# Designing a minibinder against GrdX

The target is the GrdX protein from Proteiniborus sp. DW1.

Target sequence: MEKVIITNNPLIKEKFASTYEVELYHKDYLGVLETVRDKIHLGHELLSHPLAGSIKPNETPYRTILISKNKKQLDMKSLTIIESAIETTKKFIANRPTPDWKDIALFDFQTVDLSLIENVLSNLI

Starting binder: QKLTFDEAYDLVLKNFLKSLASLRKSGEDDKESIQSVIKEYNQIMRVLKEVFPDDPEIKDFFIF

In silico complex, binder last:
Amino acid sequence: MEKVIITNNPLIKEKFASTYEVELYHKDYLGVLETVRDKIHLGHELLSHPLAGSIKPNETPYRTILISKNKKQLDMKSLTIIESAIETTKKFIANRPTPDWKDIALFDFQTVDLSLIENVLSNLI
Amino acid sequence: QKLTFDEAYDLVLKNFLKSLASLRKSGEDDKESIQSVIKEYNQIMRVLKEVFPDDPEIKDFFIF
């Protein structure tokens, strides 16, 4: 197994835990990005873009990111990408905080997040 | 009346969420139908980026 899924979306754990290594964190969107940054400093590499999709990082509360299982030397490409994603997310949240979405919209955002990572996983063949 | 990027984005997002809700209500929320709605939303967002190329959020906004 060469991949780990880092997520705050419980639907990801439900759908993928039998197939992939899934780490579910009880953190907000920015917390997921910061967790991935810590993994990159430990030598993991990004396997998906941390801001993938067309929903602004302040609108959706859910984020799922794919990283390498194996640790190597610090990957400067991954570090540059995650630092930029964190900066962008902070700018969007500072401008307009995440709305207090109703439960049905939260589920729809979880479903969109699932669909995005499914596409990433299918393209790694 | 001319929309700003934020106004156009909010409208497109709202309609996208309504489309997903419509699939759920009709029982047509299979994986392929959801992916098709997401694909259409992404195409509309690509057009929005072209219409508002100088908006300060556009350079930071990633579309996949």
């Amino acid at each position: 197994m060469e991949k780990v899924i880092i997520t705050n979306n419980p639907l990801i754990k439900e759908k993928f835990a039998s197939t992939y290594e899934v780490e579910l964190y009880h953190k907000d969107y920015l917390g997921v990005l910061e967790t991935v940054r810590d993994k990159i400093h430990l030598g993991h590499e990004l396997l998906s873009h941390p801001l993938a999709g067309s929903i602004k990082p302040n609108e959706t509360p859910y984020r799922t990111i794919l990283i390498s299982k194996n640790k190597k030397q610090l990957d400067m490409k991954s570090l540059t990408i995650i630092e930029s994603a964190i900066e962008t997310t902070k700018k969007f949240i500072a401008n307009r905080p995440t709305p207090d979405w109703k439960d049905i919209a939260l589920f729809d955002f979880q479903t969109v997040d699932l669909s995005l990572i499914e596409n990433v996983l299918s393209n790694l063949i | 009346q001319k929309l700003t990027f934020d106004e156009a984005y909010d409208l497109v997002l709202k309609n996208f969420l309504k489309s997903l809700a419509s699939l759920r209500k009709s029982g047509e929320d299979d994986k392929e139908s959801i992916q098709s709605v997401i694909k259409e939303y992404n195409q509309i967002m690509r057009v929005l980026k072209e219409v508002f190329p100088d908006d300060p959020e556009i350079k930071d906004f990633f579309i996949f």

Every structure and every effect on binding here is a computer prediction, not a measurement.

## Round 1

Problem: The binder mutations are M to P at position 45 (helix 2) and F to I at position 64 (tail). M45 rests on target S54, F64 on target A52. Is predicted binding better, worse or tied?

Solution: Worse, so the starting design stays. Both contacts survive, but binder L17 loses target F109. Proline may distort the helix.

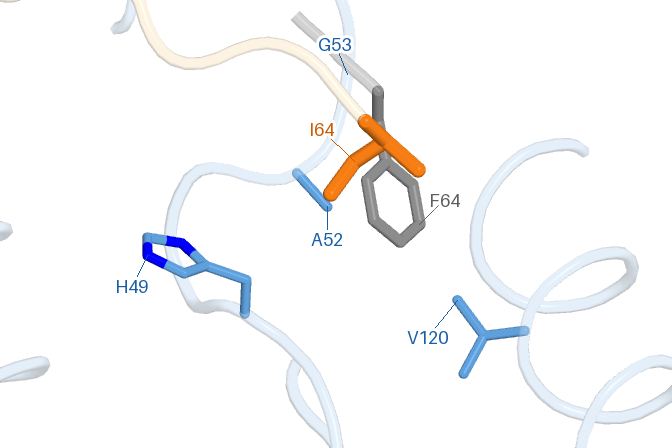
F to I at position 64 near target A52 and G53, with the old side chain gray, the new orange and target residues blue. Throughout, dashed lines are the polar contacts of just the one model drawn; the discussion ignores those that don't recur across predictions.

## Round 2

Problem: Helix 2 takes K to N at position 31 and M to E at position 45. K31 grazes target E118, while M45 meets target S54. Could the hold tighten?

Solution: No, the predicted hold is looser, although N31 hydrogen-bonds to target S115 and E118. E45 still meets S54, where burying a charge may be costly.

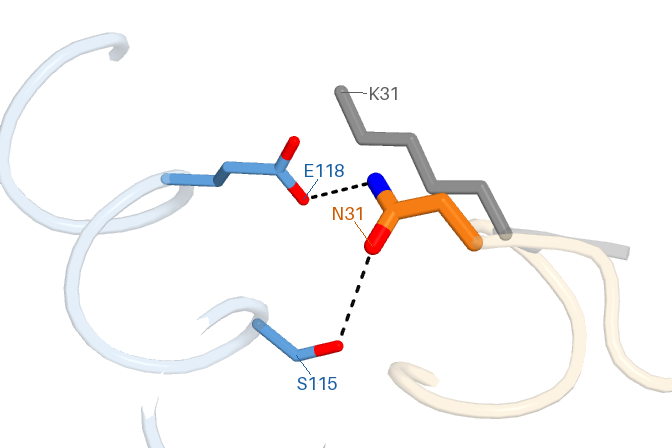
K to N at position 31, with target S115 and E118.

## Round 3

Problem: Take A to T at position 21 (helix 1) and E to D at position 57 (tail). A21 skims target D108, and E57 contacts target K56, F92 and N95. Should we worry about binding?

Solution: No, it is predicted to improve, and this becomes the running best. T21 packs against target I104 and hydrogen-bonds to D108, plausibly anchoring helix 1. D57 keeps F92 and switches its salt bridge from K56 to target K91. Either mutation could be responsible.

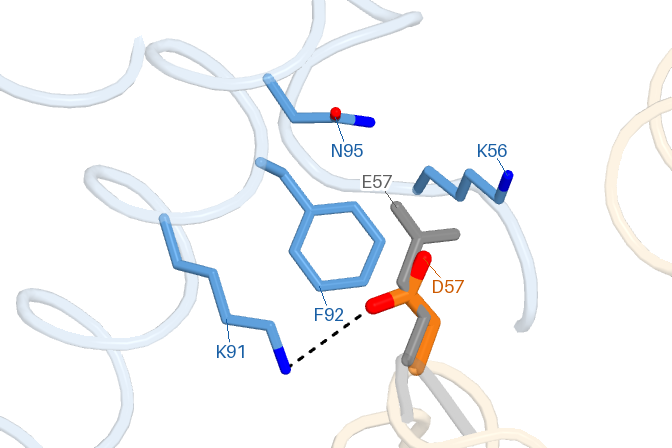
E to D at position 57, with target K56, K91, F92 and N95.

## Round 4

Problem: Next come Y to Q at position 9 (helix 1) and F to H at position 62 (tail). Y9 lies against target K56 and E59, hydrogen-bonding to the K56 backbone. F62 covers target H49, L51 and A52. Does association weaken or strengthen?

Solution: It weakens sharply in the prediction. Q9 hydrogen-bonds to K56 and E59, but H62 makes only glancing contact. Polar bonds apparently cannot replace the lost aromatic packing.

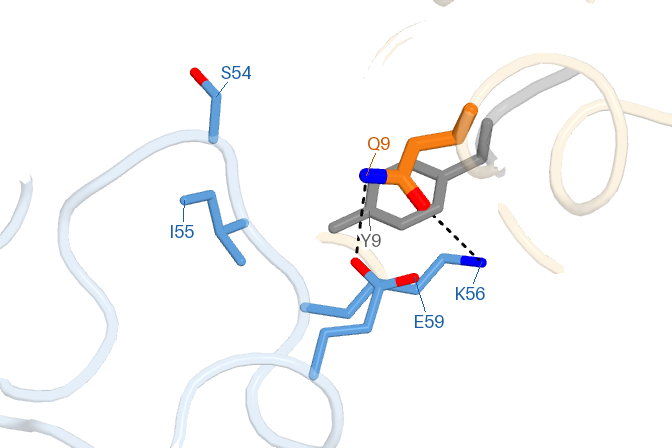
Y to Q at position 9, with target K56 and E59.

## Round 5

Problem: Consider D to Y at position 10 (helix 1), Y to M at position 41 (helix 2) and I to H at position 63 (tail). D10 pairs with target R96, Y41 contacts target S54 and I55, and I63 brushes S54. Is binding raised, lowered or preserved?

Solution: Lowered, as modelled. Y10 trades the salt bridge for hydrogen bonds and packing, and H63 remains marginal. M41 keeps I55 but lacks the hydroxyl that bonded to the S54 backbone, a plausible cost.

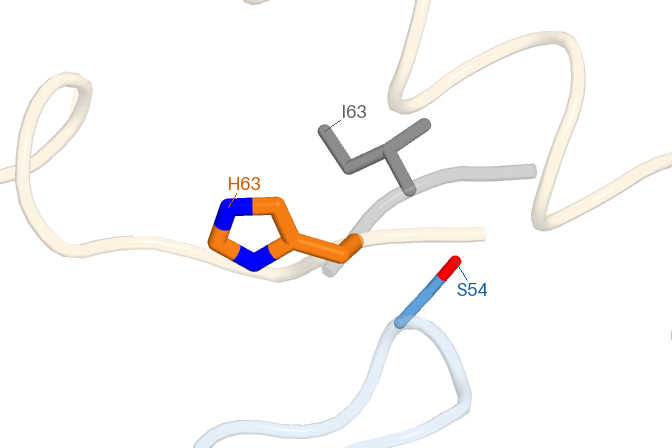
I to H at position 63, with target S54.

## Round 6

Problem: Try F to R at position 16 (helix 1) and D to T at position 57. F16 sits on target V112, and D57 meets target K91 and F92. Better, worse or tied?

Solution: Far worse by prediction, with no reliable bound arrangement. Placing a charge against nonpolar V112 and removing the acid beside K91 could both hurt.

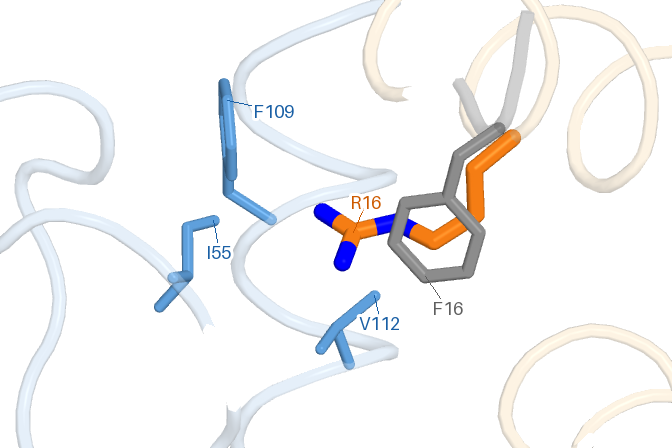
F to R at position 16, with target I55, F109 and V112.

## Round 7

Problem: Now make D to E at position 10 and I to V at position 63. D10 pairs with target R96 but lies near the like-charged target E59. I63 scarcely reaches target S54. Might the grip tighten?

Solution: No, it is expected to loosen. E10 keeps the salt bridge and V63 stays peripheral, so the contacts offer no explanation.

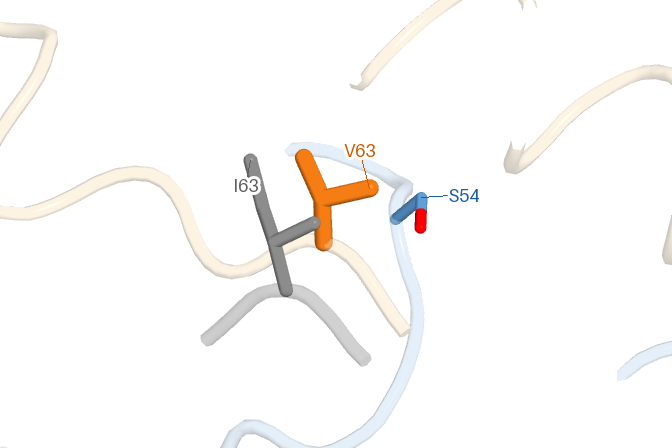
I to V at position 63, with target S54.

## Round 8

Problem: T to A at position 21 accompanies I to V at position 63. T21 engages target I104 and D108, while I63 grazes target S54. Is there cause for concern?

Solution: Yes, predicted binding worsens. A21 loses both the packing and the hydrogen bond, and binder R24 leaves target F107. Threonine seems useful, though V63 may share the blame.

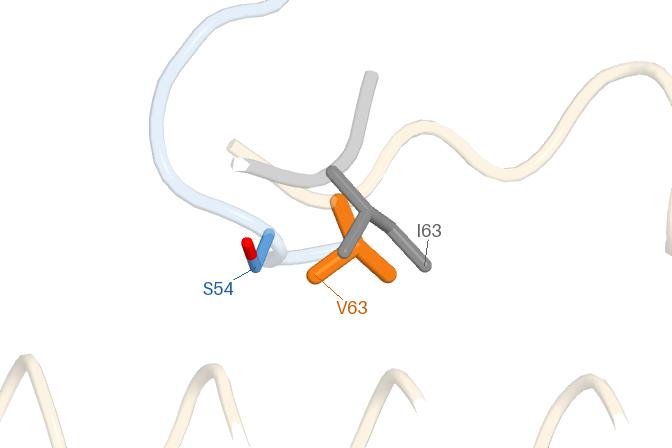
I to V at position 63, with target S54.

## Round 9

Problem: Take Y to E at position 9, L to M at position 17 (helix 1) and D to S at position 60 (tail). On the target, Y9 touches K56 and E59, L17 touches W101 and F109, and D60 touches T88 and K91. Stronger or weaker?

Solution: Much weaker, computationally. E9 pairs with K56 but brings negative charge near E59. M17 trades W101 for target A105, and S60 loses the K91 salt bridge. The charge changes are plausible culprits.

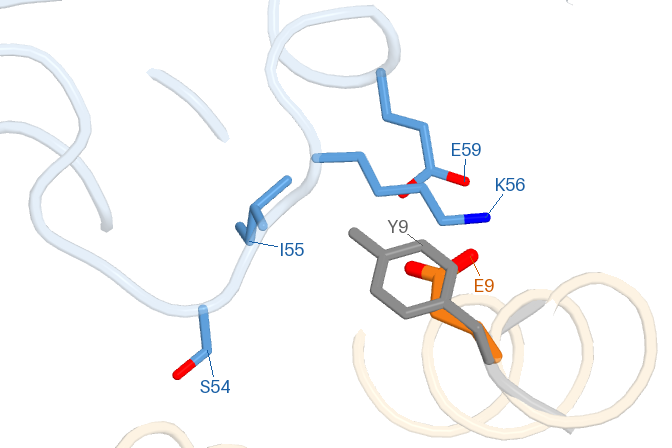
Y to E at position 9, with target K56 and E59.

## Round 10

Problem: Consider T to N at position 21 and D to I at position 57. T21 holds target I104 and D108, and D57 meets target K91 and F92. Does binding rise, fall or hold?

Solution: It is predicted to fall. N21 finds no lasting partner, and I57 keeps only F92. Losing two polar links probably matters.

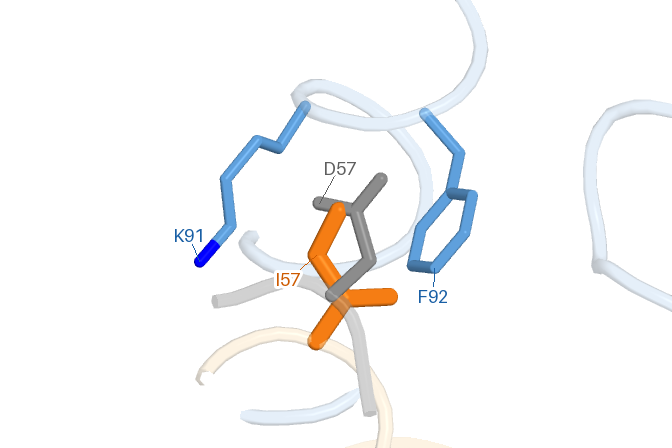
D to I at position 57, with target K91 and F92.

## Round 11

Problem: The mutations are L to G at position 17 and D to S at position 60. L17 nestles against target W101 and F109, and D60 against target T88 and K91. Better, worse or tied?

Solution: Far worse, as computed. G17 loses its contacts, S60 loses the salt bridge, and binder T21 disengages. Glycine probably leaves a nonpolar gap.

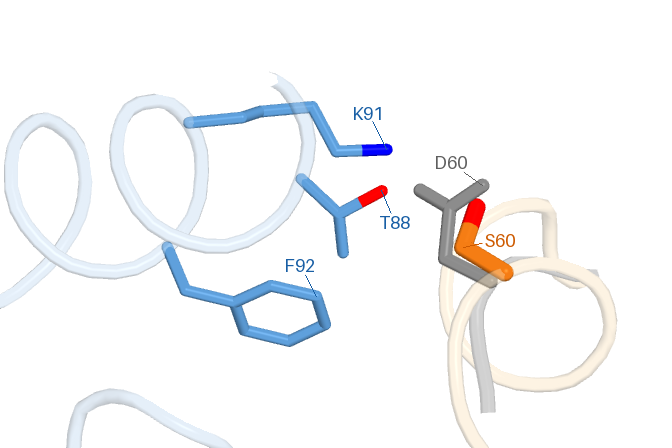
D to S at position 60, with target T88, K91 and F92.

## Round 12

Problem: Helix 1 takes F to R at position 5 and D to E at position 10. F5 leans on target K56, and D10 pairs with target R96. Could these give a firmer hold?

Solution: No, the modelled hold slackens. E10 keeps R96, but R5 has no stable contact and binder D6 loses its salt bridge to K56. Arginine may be repelled by that lysine.

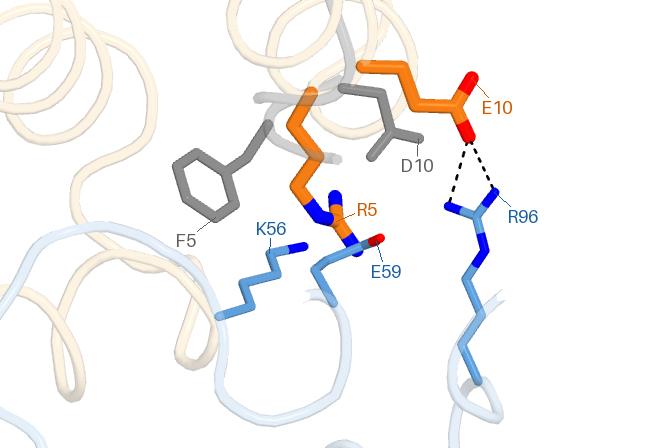
F to R at position 5 and D to E at position 10, with target K56, E59 and R96.

## Round 13

Problem: Try L to F at position 13 (helix 1) and I to V at position 34 (helix 2). L13 touches target E59, and I34 target T111. Should we fear for binding?

Solution: Yes, it is expected to suffer. F13 adds target I55, W101 and F109, and V34 keeps T111, but binder Y41 loses I55. The larger ring may crowd its neighbour.

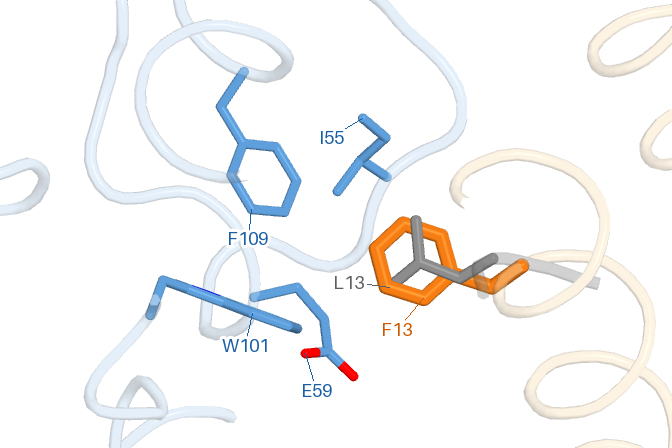
L to F at position 13, with target I55, E59, W101 and F109.

## Round 14

Problem: Make D to N at position 6 (helix 1), D to E at position 10 and I to K at position 63. D6 and D10 pair with target K56 and R96 respectively, and I63 skims target S54. Does association strengthen or weaken?

Solution: The prediction is weaker. E10 keeps R96, K63 has no steady partner, and N6 only hydrogen-bonds to K56. Binder D57 swings from target K91 to K56, perhaps compensating for the lost charge.

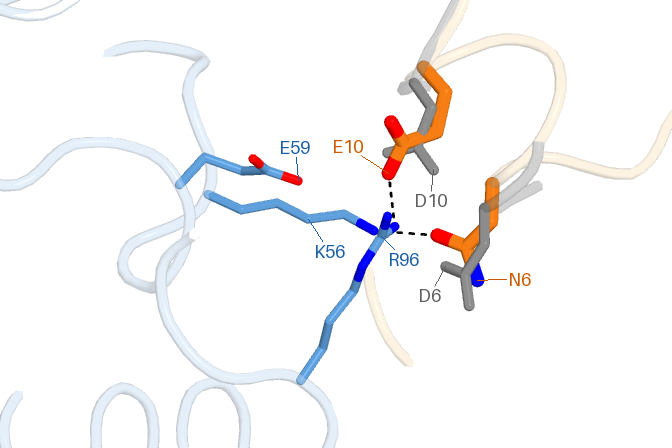
D to N at position 6 and D to E at position 10, with target K56, E59 and R96.

## Round 15

Problem: Consider L to Y at position 17 and T to N at position 21. L17 packs against target W101 and F109, and T21 engages target I104 and D108. Is binding raised, lowered or preserved?

Solution: Greatly lowered, by prediction. Y17 leaves both aromatics for target A105 and D108, while N21 loses the hydrogen bond. Tyrosine may be too bulky and rigid here.

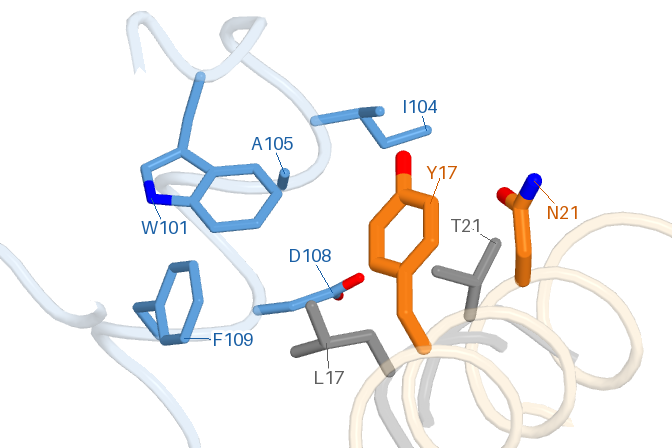
L to Y at position 17 and T to N at position 21, with target W101, I104, A105, D108 and F109.

## Round 16

Problem: Helix 1 takes F to M at position 16 and K to G at position 18. F16 rests on target V112, while K18 has no regular target contact. Better, worse or tied?

Solution: Predicted better, giving a new running best. M16 keeps V112, G18 stays uninvolved, and binder L13 gains target I55. Flexible methionine may ease packing, though its effect is not isolated.

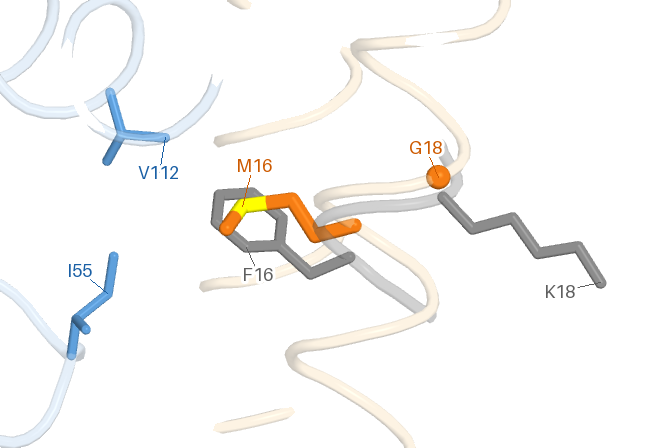
F to M at position 16 and K to G at position 18, with target I55 and V112.

## Round 17

Problem: Also in helix 1, try F to L at position 5 and L to D at position 20. F5 now only brushes target K56, and L20 lies against target D108. Could the hold tighten?

Solution: No, the predicted hold is far looser, and no dependable pose emerges. Repulsion between D20 and D108 is a likely cause.

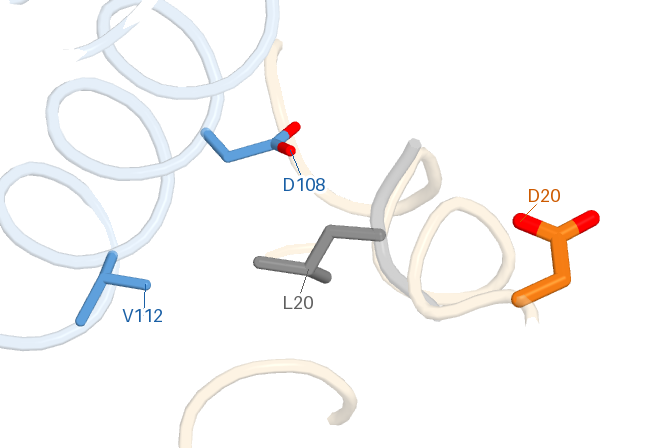
L to D at position 20, overlaid on the earlier design's pose, with target D108 and V112.

## Round 18

Problem: Take L to M at position 17, I to Y at position 34 and F to L at position 62. On the target, L17 contacts W101, D108 and F109, I34 contacts T111, and F62 now just grazes G53 and S54. Should we worry?

Solution: No, predicted binding improves, and this becomes the running best. M17 trades W101 for target A105, and L62 settles on S54. Y34 spans target T111, L114, S115 and E118, hydrogen-bonding to E118. That wider coverage may help, though the three mutations cannot be separated.

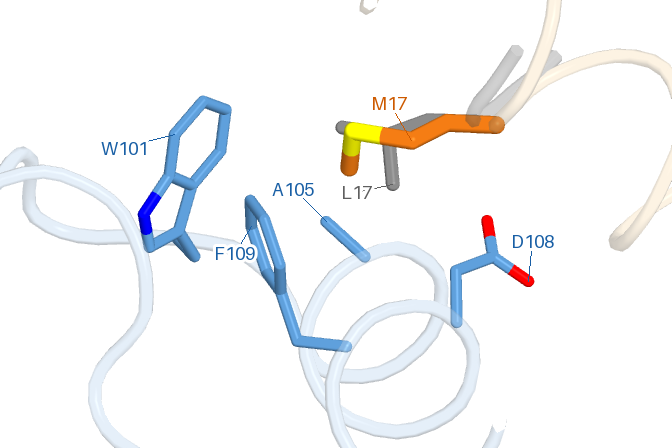
L to M at position 17, with target W101, A105, D108 and F109.

## What GrdX wants from a binder

The best design carries the mutations of rounds 3, 16 and 18, and is predicted to bind far better than the start, with a confidently modelled interface.

Final binder: QKLTFDEAYDLVLKNMMGSLTSLRKSGEDDKESYQSVIKEYNQIMRVLKEVFPDDPDIKDFLIF

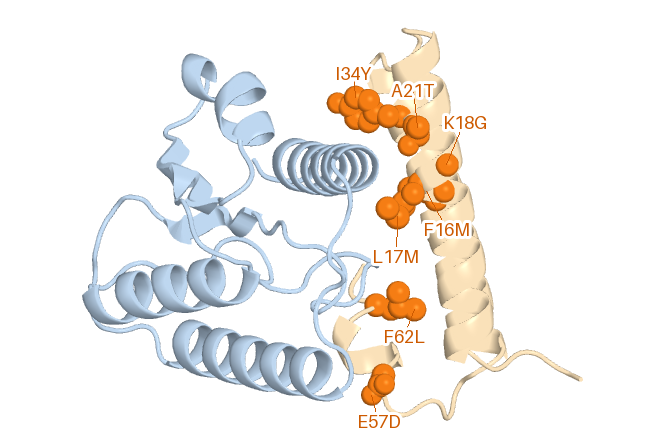
The final complex, with the target pale blue, the binder pale orange and changed side chains as orange spheres.

Mutations always came in groups, so each preference is an inference. Along the target helix spanning I104 to E118, the predictions favor flexible nonpolar side chains at binder positions 16 and 17, leucine at 20, threonine at 21 and tyrosine at 34. Binder R24, never mutated, pairs with target D108.

At the target's S54 to E59 loop, they favor binder tyrosines at 9 and 41, which both pack and hydrogen-bond to the backbone, and nonpolar residues at 45 and 62. Aspartates at binder positions 6, 10, 57 and 60 complement target K56, R96 and K91.

The predictions argue against charge at binder positions 16 and 20, glycine or tyrosine at 17, proline in helix 2, and giving up the tyrosine at 9 or those aspartates.